Student: The target is a DUF1491 family protein from Alphaproteobacteria.

Target sequence: MSAFIHKKGDPDAGAIFLELESDRDSVQLLHRRFDFDENEIWECLNKGEPQPAYIISEQIEREITSDPDCWVISVQDKQARNIFKLSSEV

Starting antibody Fv: VH: DVQLVESGGGLVQPGGSLRLSCTVSGISVSSIHITWVRQAPGKGLEYIGYINNGGRTYYADSVKGRFTISKDTSKNTVYLQMNSLRAEDTAVYYCARYELGISGLGLWGQGTLVTVSS VL: DIQMTQSPSTLSASVGDRVTITCQSSQNLGVISRLSWYQQKPGKAPKLLIYWAIFLQSGVPSRFSGSGSGTEFTLTISSLQPDDFATYYCAGSLKPPSITFGQGTKLEIK

A model of the two together, with the target as the first chain:
Amino acid sequence: MSAFIHKKGDPDAGAIFLELESDRDSVQLLHRRFDFDENEIWECLNKGEPQPAYIISEQIEREITSDPDCWVISVQDKQARNIFKLSSEV
Amino acid sequence: DVQLVESGGGLVQPGGSLRLSCTVSGISVSSIHITWVRQAPGKGLEYIGYINNGGRTYYADSVKGRFTISKDTSKNTVYLQMNSLRAEDTAVYYCARYELGISGLGLWGQGTLVTVSS
Amino acid sequence: DIQMTQSPSTLSASVGDRVTITCQSSQNLGVISRLSWYQQKPGKAPKLLIYWAIFLQSGVPSRFSGSGSGTEFTLTISSLQPDDFATYYCAGSLKPPSITFGQGTKLEIK
């Protein structure tokens, strides 16, 4: 597993776009936000279906334009893990 | 330049009460989240409570029902009201800015000592 | 609540050494691990070093690094300096805003 910050965001703003690459050119896009009770909510974008990297890159550029304070983090993990199992509360 | 300064520590008898202050400068207290952390002499760090930018509070089980966190935006200050104090509440009390997005305490005050003793 | 267990409790090392401190969480902290590392010198407040297990806080020397995810995490100092004498704490969070600190690791310079 490797991870890096593609784009730093605002530590207080909290929004994250997570690129999860399990195979070559197969990228899931996940989104973190907080609700009113400050519960961390992870949502799978694109109905949870992996997309080619260039589609995700274009989608992320639109999200950055819409929310310049967001974080963009990239993770490579070949184990194809269920993200909801990695988050004990989702 | 953002700063946090704790005050109000001192000596108090068991069963007594004490109010600590965390005075914020350089930013509005309505724009930040504050966590209280304590450290008993020679011991590690213990989370005790939190107040978000909107005033919602959360507490560790060890202090729930005895401690209350509040803020006064006109004085740009967060308070920790400590009631029913016990010897095990003896500690240095820190306020720290909680950065919700990274789940980290990026800025700390210097602390204020509370001693609970007969 | 989660439990955070640090090892070793005390570590003695010489200037220039590479040192490693470990932190184990009782539960998986997720893909983006909510784990922070703090440095505390005697008589002073803690200082944030590392957030999200691996990312360096601004102003922290590059000889510090973090690694790990899930349940096992490591703080490394690549070449120990005299200024690094301190106690180090990990802090994990399963559900913000709650935080659990490890018991601390005292780093003593020979």
């Amino acid at each position: 597993m490797s991870a890096f910050i593609h784009k730093k965001g605002d530590p207080d703003a909290g929004a994250i776009f997570l690129e999860l690459e399990s195979d070559r050119d197969s990228v899931q896009l996940l989104h973190r936000r907080f609700d009113f009770d400050e519960n961390e909510i992870w949502e799978c974008l694109n109905k949870g279906e992996p997309q080619p990297a260039y589609i995700i890159s274009e989608q992320i550029e639109r999200e950055i334009t819409s929310d310049p304070d967001c974080w963009v983090i990239s993770v490579q993990d070949k184990q194809a893990r269920n993200i909801f199992k990695l988050s004990s509360e989702v | 330049d953002v700063q946090l300064v704790e005050s109000g520590g001192g000596l108090v008898q068991p069963g007594g009460s004490l109010r600590l202050s965390c005075t914020v400068s350089g930013i509005s207290v309505s724009s930040i989240h504050i966590t209280w952390v304590r450290q008993a002499p020679g011991k590690g760090l213990e989370y005790i409570g939190y107040i978000n930018n909107g005033g919602r509070t959360y507490y560790a089980d060890s202090v729930k029902g005895r401690f209350t966190i509040s803020k006064d935006t006109s004085k740009n200050t967060v308070y920790l009201q400590m009631n029913s104090l016990r010897a095990e509440d003896t500690a240095v009390y820190y306020c720290a800015r909680y950065e919700l997005g990274i789940s980290g305490l990026g800025l700390w005050g210097q602390g204020t000592l509370v001693t609970v003793s007969s | 609540d989660i439990q955070m267990t640090q090892s070793p409790s005390t570590l003695s090392a010489s200037v220039g050494d590479r040192v490693t401190i470990t932190c184990q969480s009782s539960q998986n902290l997720g893909v983006i691990s909510r784990l922070s590392w703090y440095q505390q010198k005697p008589g002073k407040a803690p200082k944030l070093l590392i957030y999200w297990a691996i990312f360096l806080q601004s102003g922290v020397p590059s000889r510090f690094s973090g690694s790990g995810s899930g349940t096992e995490f490591t703080l490394t100092i690549s070449s120990l300096q005299p200024d690094d004498f301190a106690t180090y704490y990990c802090a994990g969070s399963l559900k913000p805003p709650s935080i659990t600190f490890g018991q601390g690791t005292k780093l003593e310079i020979k």

Tutor: All structures and changes in binding discussed here come from computational prediction, with nothing measured at the bench.

Student: Numbering sequentially along the heavy chain (HC) and light chain (LC), the first mutant has Y to K at HC position 50, L to A at HC position 100 and R to L at LC position 34. What happens?

Tutor: HC Y50 hydrogen-bonds to and lies against target E38, HC L100 rests on target F34, and LC R34 forms a salt bridge with target E40. The mutant ranks lower, so the starting design remains the incumbent. HC K50 pairs with target E38 and HC A100 makes a backbone hydrogen bond to target P11, but the F34 packing and E40 salt bridge disappear. Those losses may outweigh the gains.

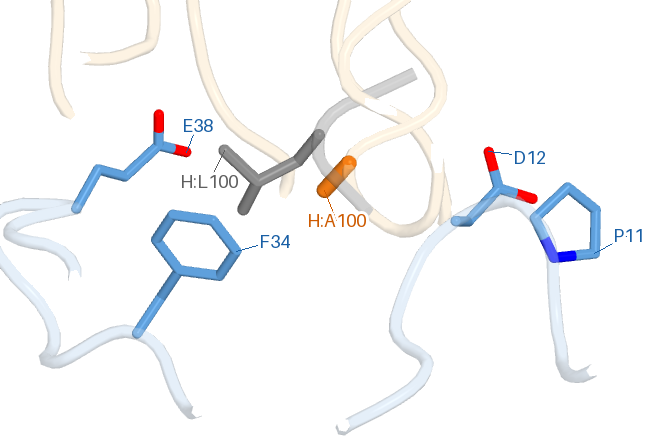
L to A at HC position 100 near target P11, D12, F34 and E38, with the old side chain gray, the new one orange and the target blue. Here and below, any dashes link polar atoms that lie close in one sampled model; the discussion ignores those that don't recur across predictions.

Student: What about I to S at position 32, F to W at position 55 and L to M at position 94, all in the LC?

Tutor: LC I32 touches target L18, LC F55 lies against target F4 and I5, and LC L94 has no steady contact. This combination is predicted to bind more weakly. Its pose is uncertain, so I can only suggest that a small polar serine suits the hydrophobic surface poorly.

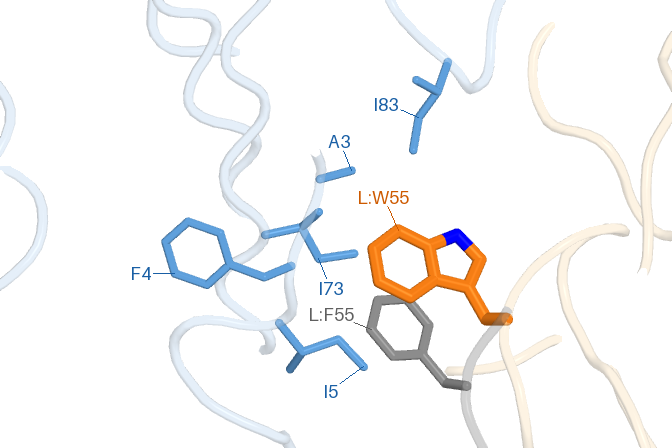
F to W at LC position 55, with target A3, F4, I5, I73 and I83.

Student: And H to K at HC position 33, alone?

Tutor: HC H33, in CDR-H1, only grazes target D12. The modelled interaction gets stronger, making this the incumbent. HC K33 lies against D12 and takes over the salt bridge from HC R97, while the backbones of HC L100 and I102 gain hydrogen bonds to target D12 and P11. The long, positive side chain probably helps seat this target loop against CDR-H3.

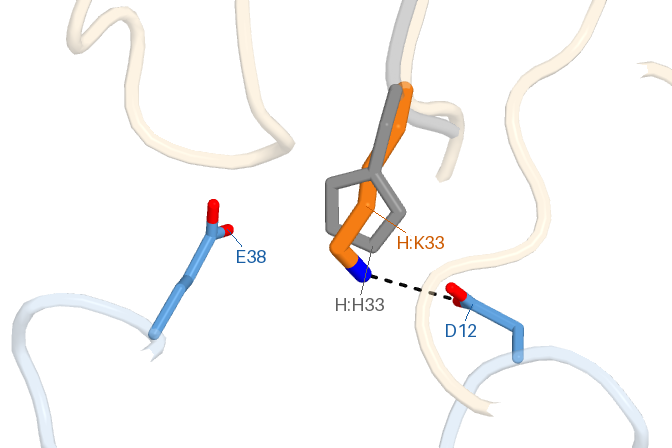
H to K at HC position 33, with target D12 and E38.

Student: How about N to Y at HC position 52, L to N at HC position 100 and V to M at LC position 31?

Tutor: HC N52 hydrogen-bonds to target E38, HC L100 touches target F34 and E38 and bonds to D12 through its backbone, and LC V31 meets target I83. Together the substitutions are predicted to be severely damaging. No reliable pose emerges, and the cost cannot be assigned to any one of them.

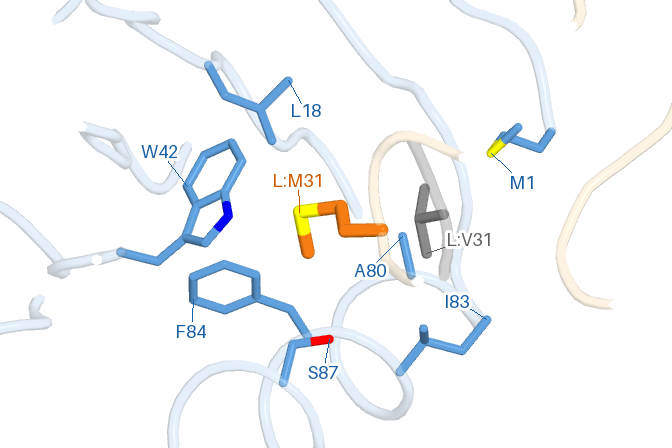
V to M at LC position 31, laid onto the earlier pose, with target M1, L18, W42 and I83.

Student: Suppose we take G to M at HC position 101, R to Y at LC position 34 and P to R at LC position 96.

Tutor: The backbone of HC G101 hydrogen-bonds to target P11, D12 and R32. LC R34 pairs with target E40, and LC P96 brushes target E38. This mutant ranks far lower. HC M101 touches a broad patch including target I16, F34 and W71, but the backbone bonds at HC positions 100 to 102 vanish. LC Y34 hydrogen-bonds to target R32 and E40, and LC R96 pairs with E40 but sits near the positive R32. Extra packing seemingly cannot offset the lost bonds and possible repulsion.

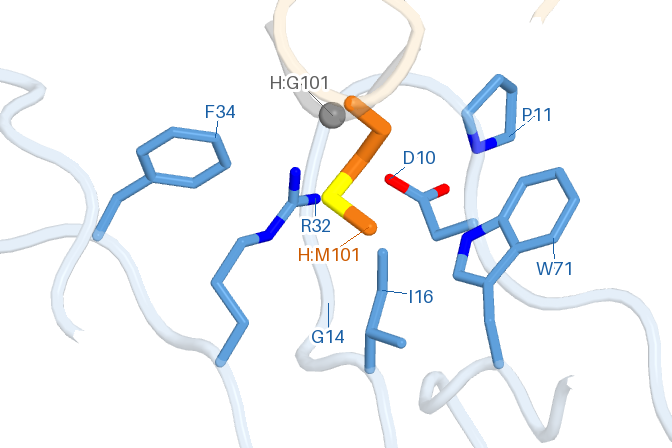
G to M at HC position 101, with target P11, I16, R32, F34 and W71.

Student: What of L to H at HC position 100 and G to R at HC position 101, with R to Y at LC position 34?

Tutor: HC L100 and G101 hold the target's P11–D12 loop through their backbones, L100 also meets target F34 and E38, and LC R34 pairs with target E40. Predicted binding is much weaker, with no dependable pose. There may be little room at HC position 101, but both mutants that replace the glycine also lose LC R34, so the causes stay entangled.

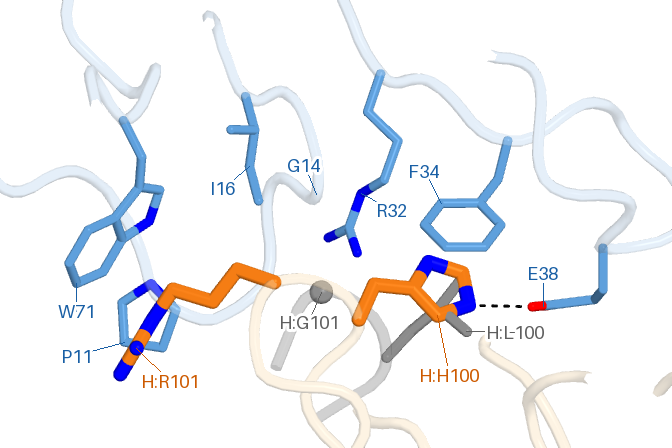
L to H at HC position 100 and G to R at HC position 101, with target P11, R32, F34 and W71.

Student: Then Y to H at HC position 98, I to Y at HC position 102 and W to F at LC position 52?

Tutor: HC Y98 scarcely reaches target D12, HC I102 sits against target P11 and W71, and LC W52 covers target I16, W71 and I73. The set is computed to be highly unfavorable. The pose is unresolved, though resizing both neighbors of target W71 could plausibly spoil the fit.

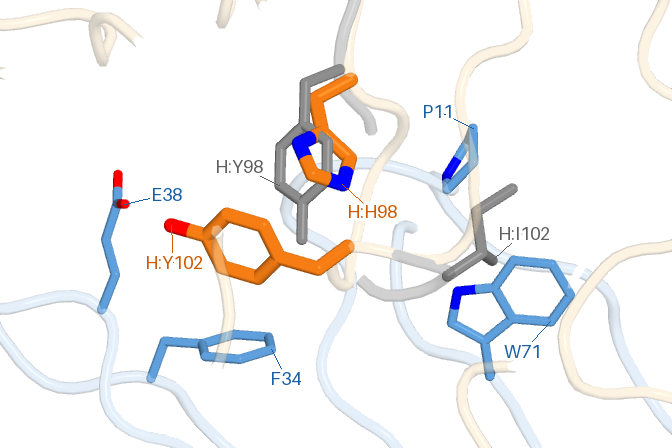
I to Y at HC position 102 and Y to H at HC position 98, laid onto the earlier pose, with target P11, F34, E38 and W71.

Student: What does V to I at LC position 31 do by itself?

Tutor: LC V31, in CDR-L1, rests on target I83. The substitution is predicted to be tolerated, with essentially no change, and the incumbent stays. LC I31 only skims I83, so its extra carbon apparently finds nothing useful to fill.

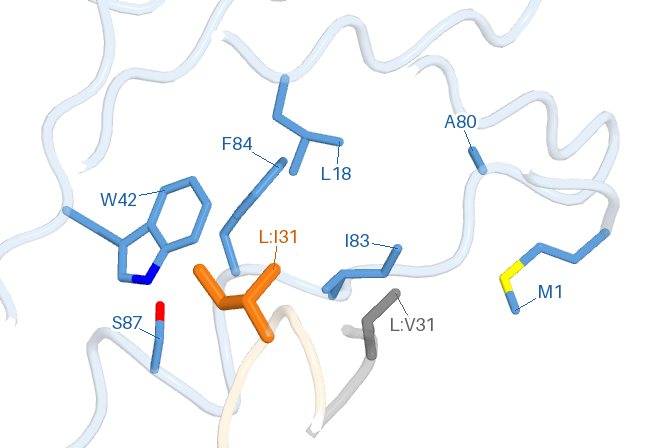
V to I at LC position 31, with target M1, L18, W42, I83 and F84.

Student: And L to K at HC position 100?

Tutor: HC L100 lies against target F34 and E38, its backbone bonded to target D12. With lysine, the modelled interaction gets weaker. The backbone bond and F34 contact survive, but the E38 packing goes and no salt bridge forms. Leucine's branched, nonpolar shape probably fits better, despite the acids nearby.

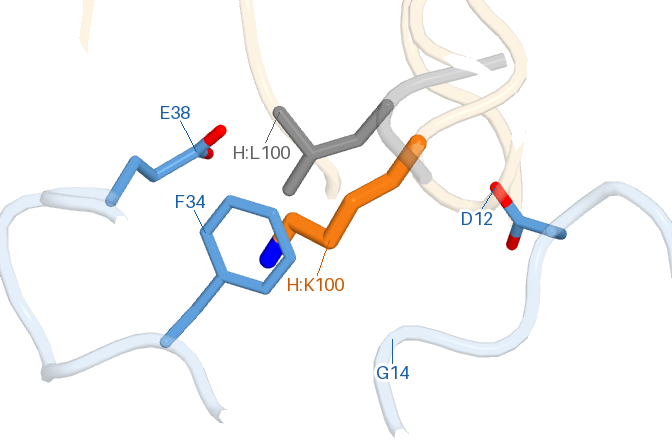
L to K at HC position 100, with target D12, G14, F34 and E38.

Student: What if we make K to F at HC position 33?

Tutor: HC K33 lies along target D12 and forms a salt bridge with it. Phenylalanine is computed to be unfavorable. Its ring leans on target E38 instead, the CDR-H3 backbone bonds rearrange, and LC Y51 leaves target W71. HC R97 pairs with D12 again, but that appears not to compensate.

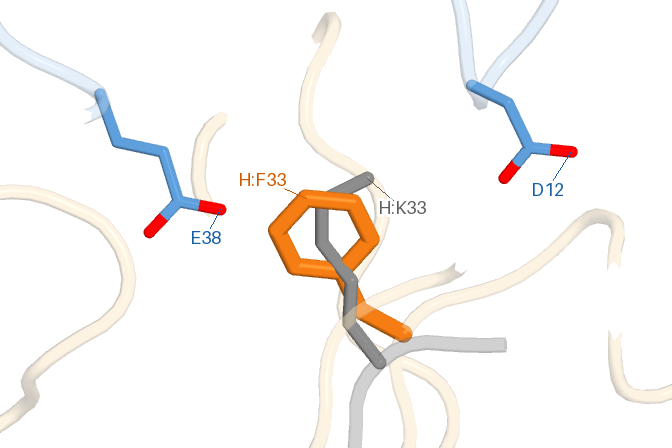
K to F at HC position 33, with target D12 and E38.

Student: And K to N at position 33 of the same chain?

Tutor: Again the residue replaced is the lysine paired with target D12. This mutant ranks lower. HC N33 makes no lasting contact, the pose shifts, and HC L100 loses its backbone bond to D12, although HC R97 regains the salt bridge. With histidine, phenylalanine and asparagine all behind lysine, the position seems to need reach and positive charge.

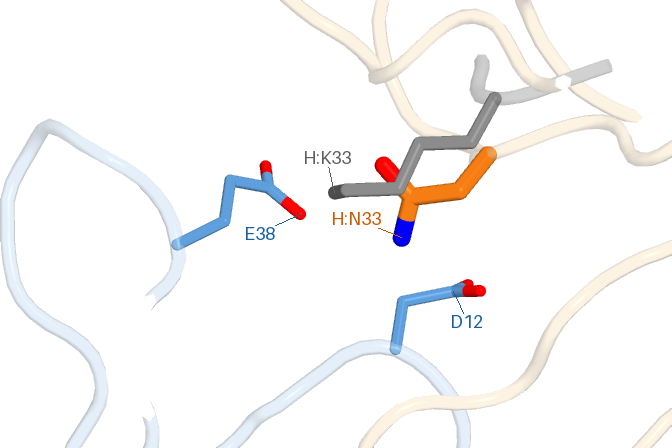
K to N at HC position 33, with target D12 and E38.

Student: How does I to V at LC position 32 fare?

Tutor: LC I32 touches target L18 and W42. Predicted binding is about the same, so the incumbent stands. LC V32 keeps W42 and gives up L18, suggesting that this L18 contact contributes little.

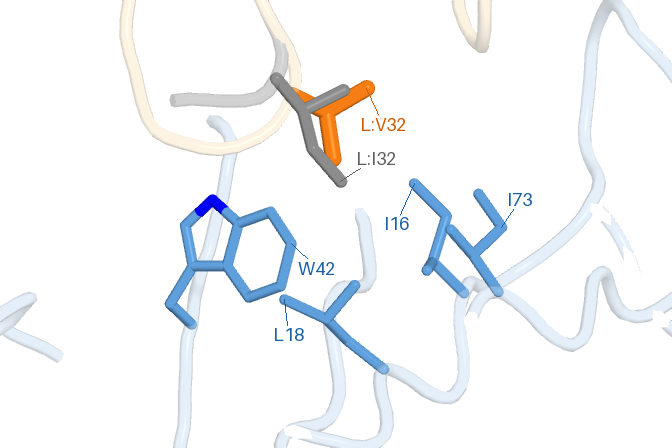
I to V at LC position 32, with target I16, L18, W42 and I73.

Student: Consider V to I at position 31, I to L at position 32 and I to L at position 54, all in the LC.

Tutor: LC V31 meets target I83, LC I32 meets target L18 and W42, and LC I54 just brushes target A3. This mutant is predicted to bind more tightly and becomes the incumbent. LC I31 now reaches target M1, V75 and I83, and LC L32 turns to target I16 and I73. LC L54 still only brushes A3, but LC F55 gains contact with it. Since isoleucine at LC position 31 was neutral alone, the gain presumably needs one or both leucines, perhaps through a better hydrophobic fit.

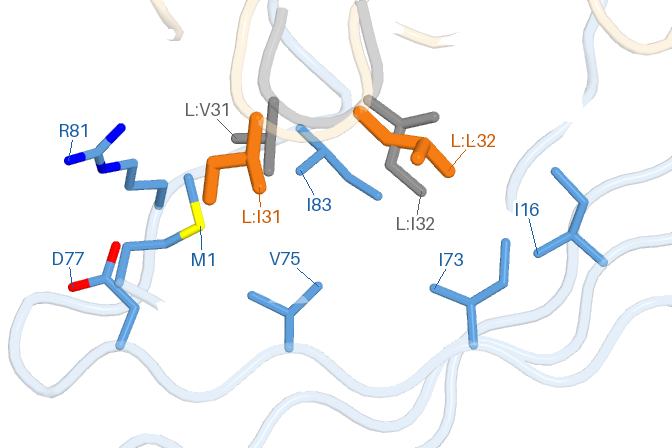
V to I at LC position 31 and I to L at LC position 32, with target M1, I16, I73, V75 and I83.

Student: What about I to W at position 31, L to E at position 94 and P to M at position 96, again in the LC?

Tutor: LC I31 sits against target M1, V75 and I83, while LC L94 and P96 have no steady partners. The modelled interaction gets much weaker. LC W31 reaches target M1, L18, L20, V75 and F84, LC E94 finds no partner, and LC M96 grazes target F34 and E38. The pose shifts, and HC K33 loses target D12. The bulky ring may push the antibody out of register, though its effect is not isolated.

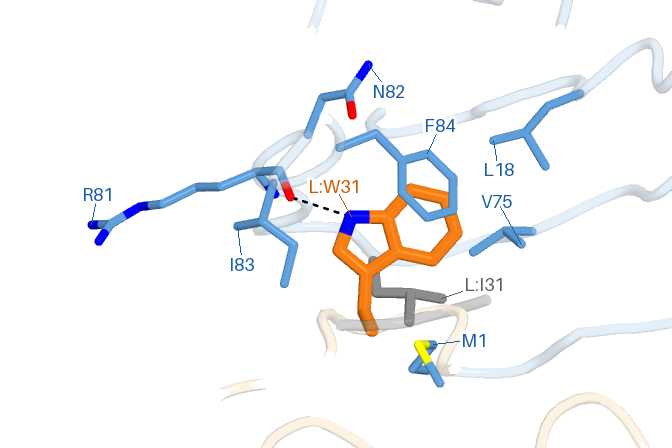
I to W at LC position 31, with target M1, L18, V75, I83 and F84.

Student: And Y to F at HC position 50?

Tutor: HC Y50, in CDR-H2, lies against target E38 and hydrogen-bonds to it. Removing the hydroxyl is predicted to be very damaging. HC F50 has no stable contact, and HC K33 and E99 stop packing against target D12. The hydroxyl probably anchors E38 and steadies the neighboring contacts too.

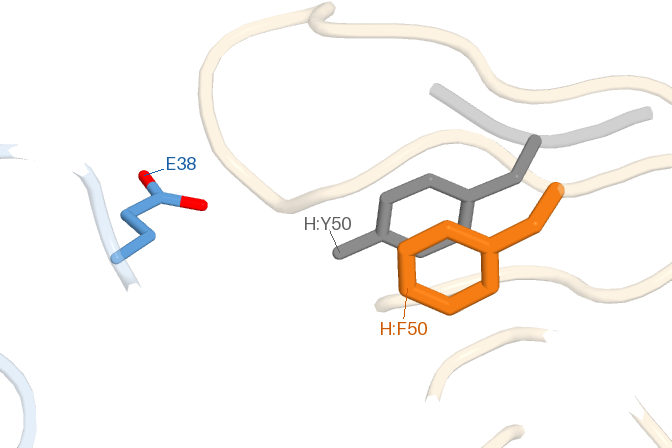
Y to F at HC position 50, with target E38.

Student: What happens with N to I at position 28, Q to A at position 57 and S to R at position 98 in the LC?

Tutor: None of the original residues touches the target consistently. The combination is predicted to be advantageous and becomes the incumbent. LC I28 settles against target I83, while LC A57 and R98 make no steady contact. LC I31 also gains target W42, LC L32 gains target L18, and LC S69 gains target M1. Wider hydrophobic coverage is a likely reason, but no substitution can take sole credit.

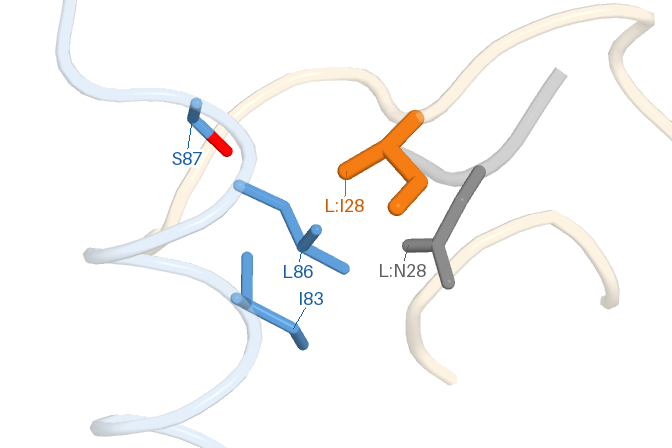
N to I at LC position 28, with target I83, L86 and S87.

Student: And L to M at LC position 54?

Tutor: LC L54 lightly touches target M1 and A3. The mutant ranks about level with the incumbent and is not kept. LC M54 rests against A3, a peripheral contact that seems to add little.

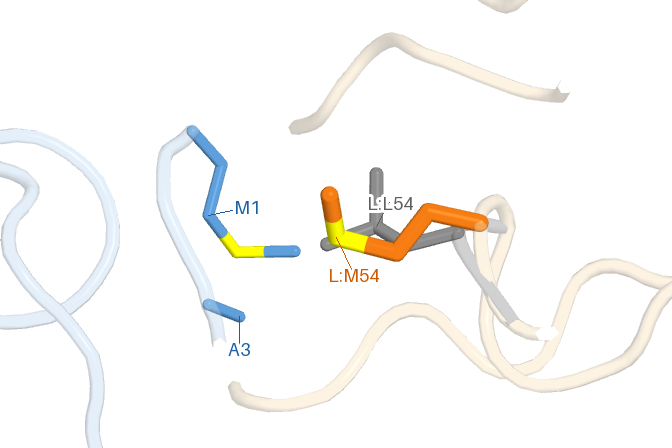
L to M at LC position 54, with target M1 and A3.

Student: Which design is best overall?

Tutor: The incumbent, which carries HC K33 and LC I28, I31, L32, L54, A57 and R98. It ranks far higher than the start, and its interface is predicted with confidence.

Final sequence: VH: DVQLVESGGGLVQPGGSLRLSCTVSGISVSSIKITWVRQAPGKGLEYIGYINNGGRTYYADSVKGRFTISKDTSKNTVYLQMNSLRAEDTAVYYCARYELGISGLGLWGQGTLVTVSS VL: DIQMTQSPSTLSASVGDRVTITCQSSQILGILSRLSWYQQKPGKAPKLLIYWALFLASGVPSRFSGSGSGTEFTLTISSLQPDDFATYYCAGSLKPPRITFGQGTKLEIK

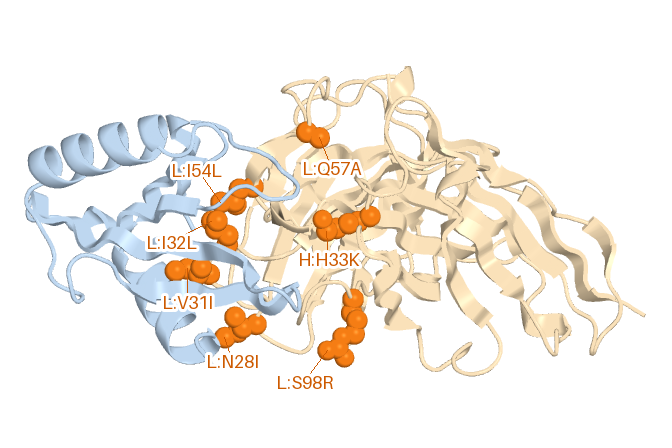
The final complex, with the target pale blue, the binder pale orange and side chains that differ from the start as orange spheres.

Student: So what does this target want from a binder?

Tutor: The predictions favor precise polar contacts beside well-fitted hydrophobic ones. The clearest preferences are a long positive side chain at HC position 33 for target D12, a tyrosine with its hydroxyl at HC position 50 for target E38, and leucine over lysine at HC position 100 beside target F34. HC N52 also bonds to target E38, HC G101 and I102 grip the target's P11–D12 loop through their backbones, and LC R34 pairs with target E40, though these residues were only changed alongside others.

On the hydrophobic side, the predictions favor medium-sized aliphatic residues at LC positions 28, 31 and 32, facing target I16, L18, W42, I73, I83 and F84. Aromatic LC W52 covers target I16, W71 and I73, and LC F55 covers target A3 to I5.

They argue against losing the charge at HC position 33 or the hydroxyl at HC position 50 and, more tentatively, against bulk at HC position 101, tryptophan at LC position 31 or a positive charge near target R32. Added contacts appear to help only when the existing anchors stay in place.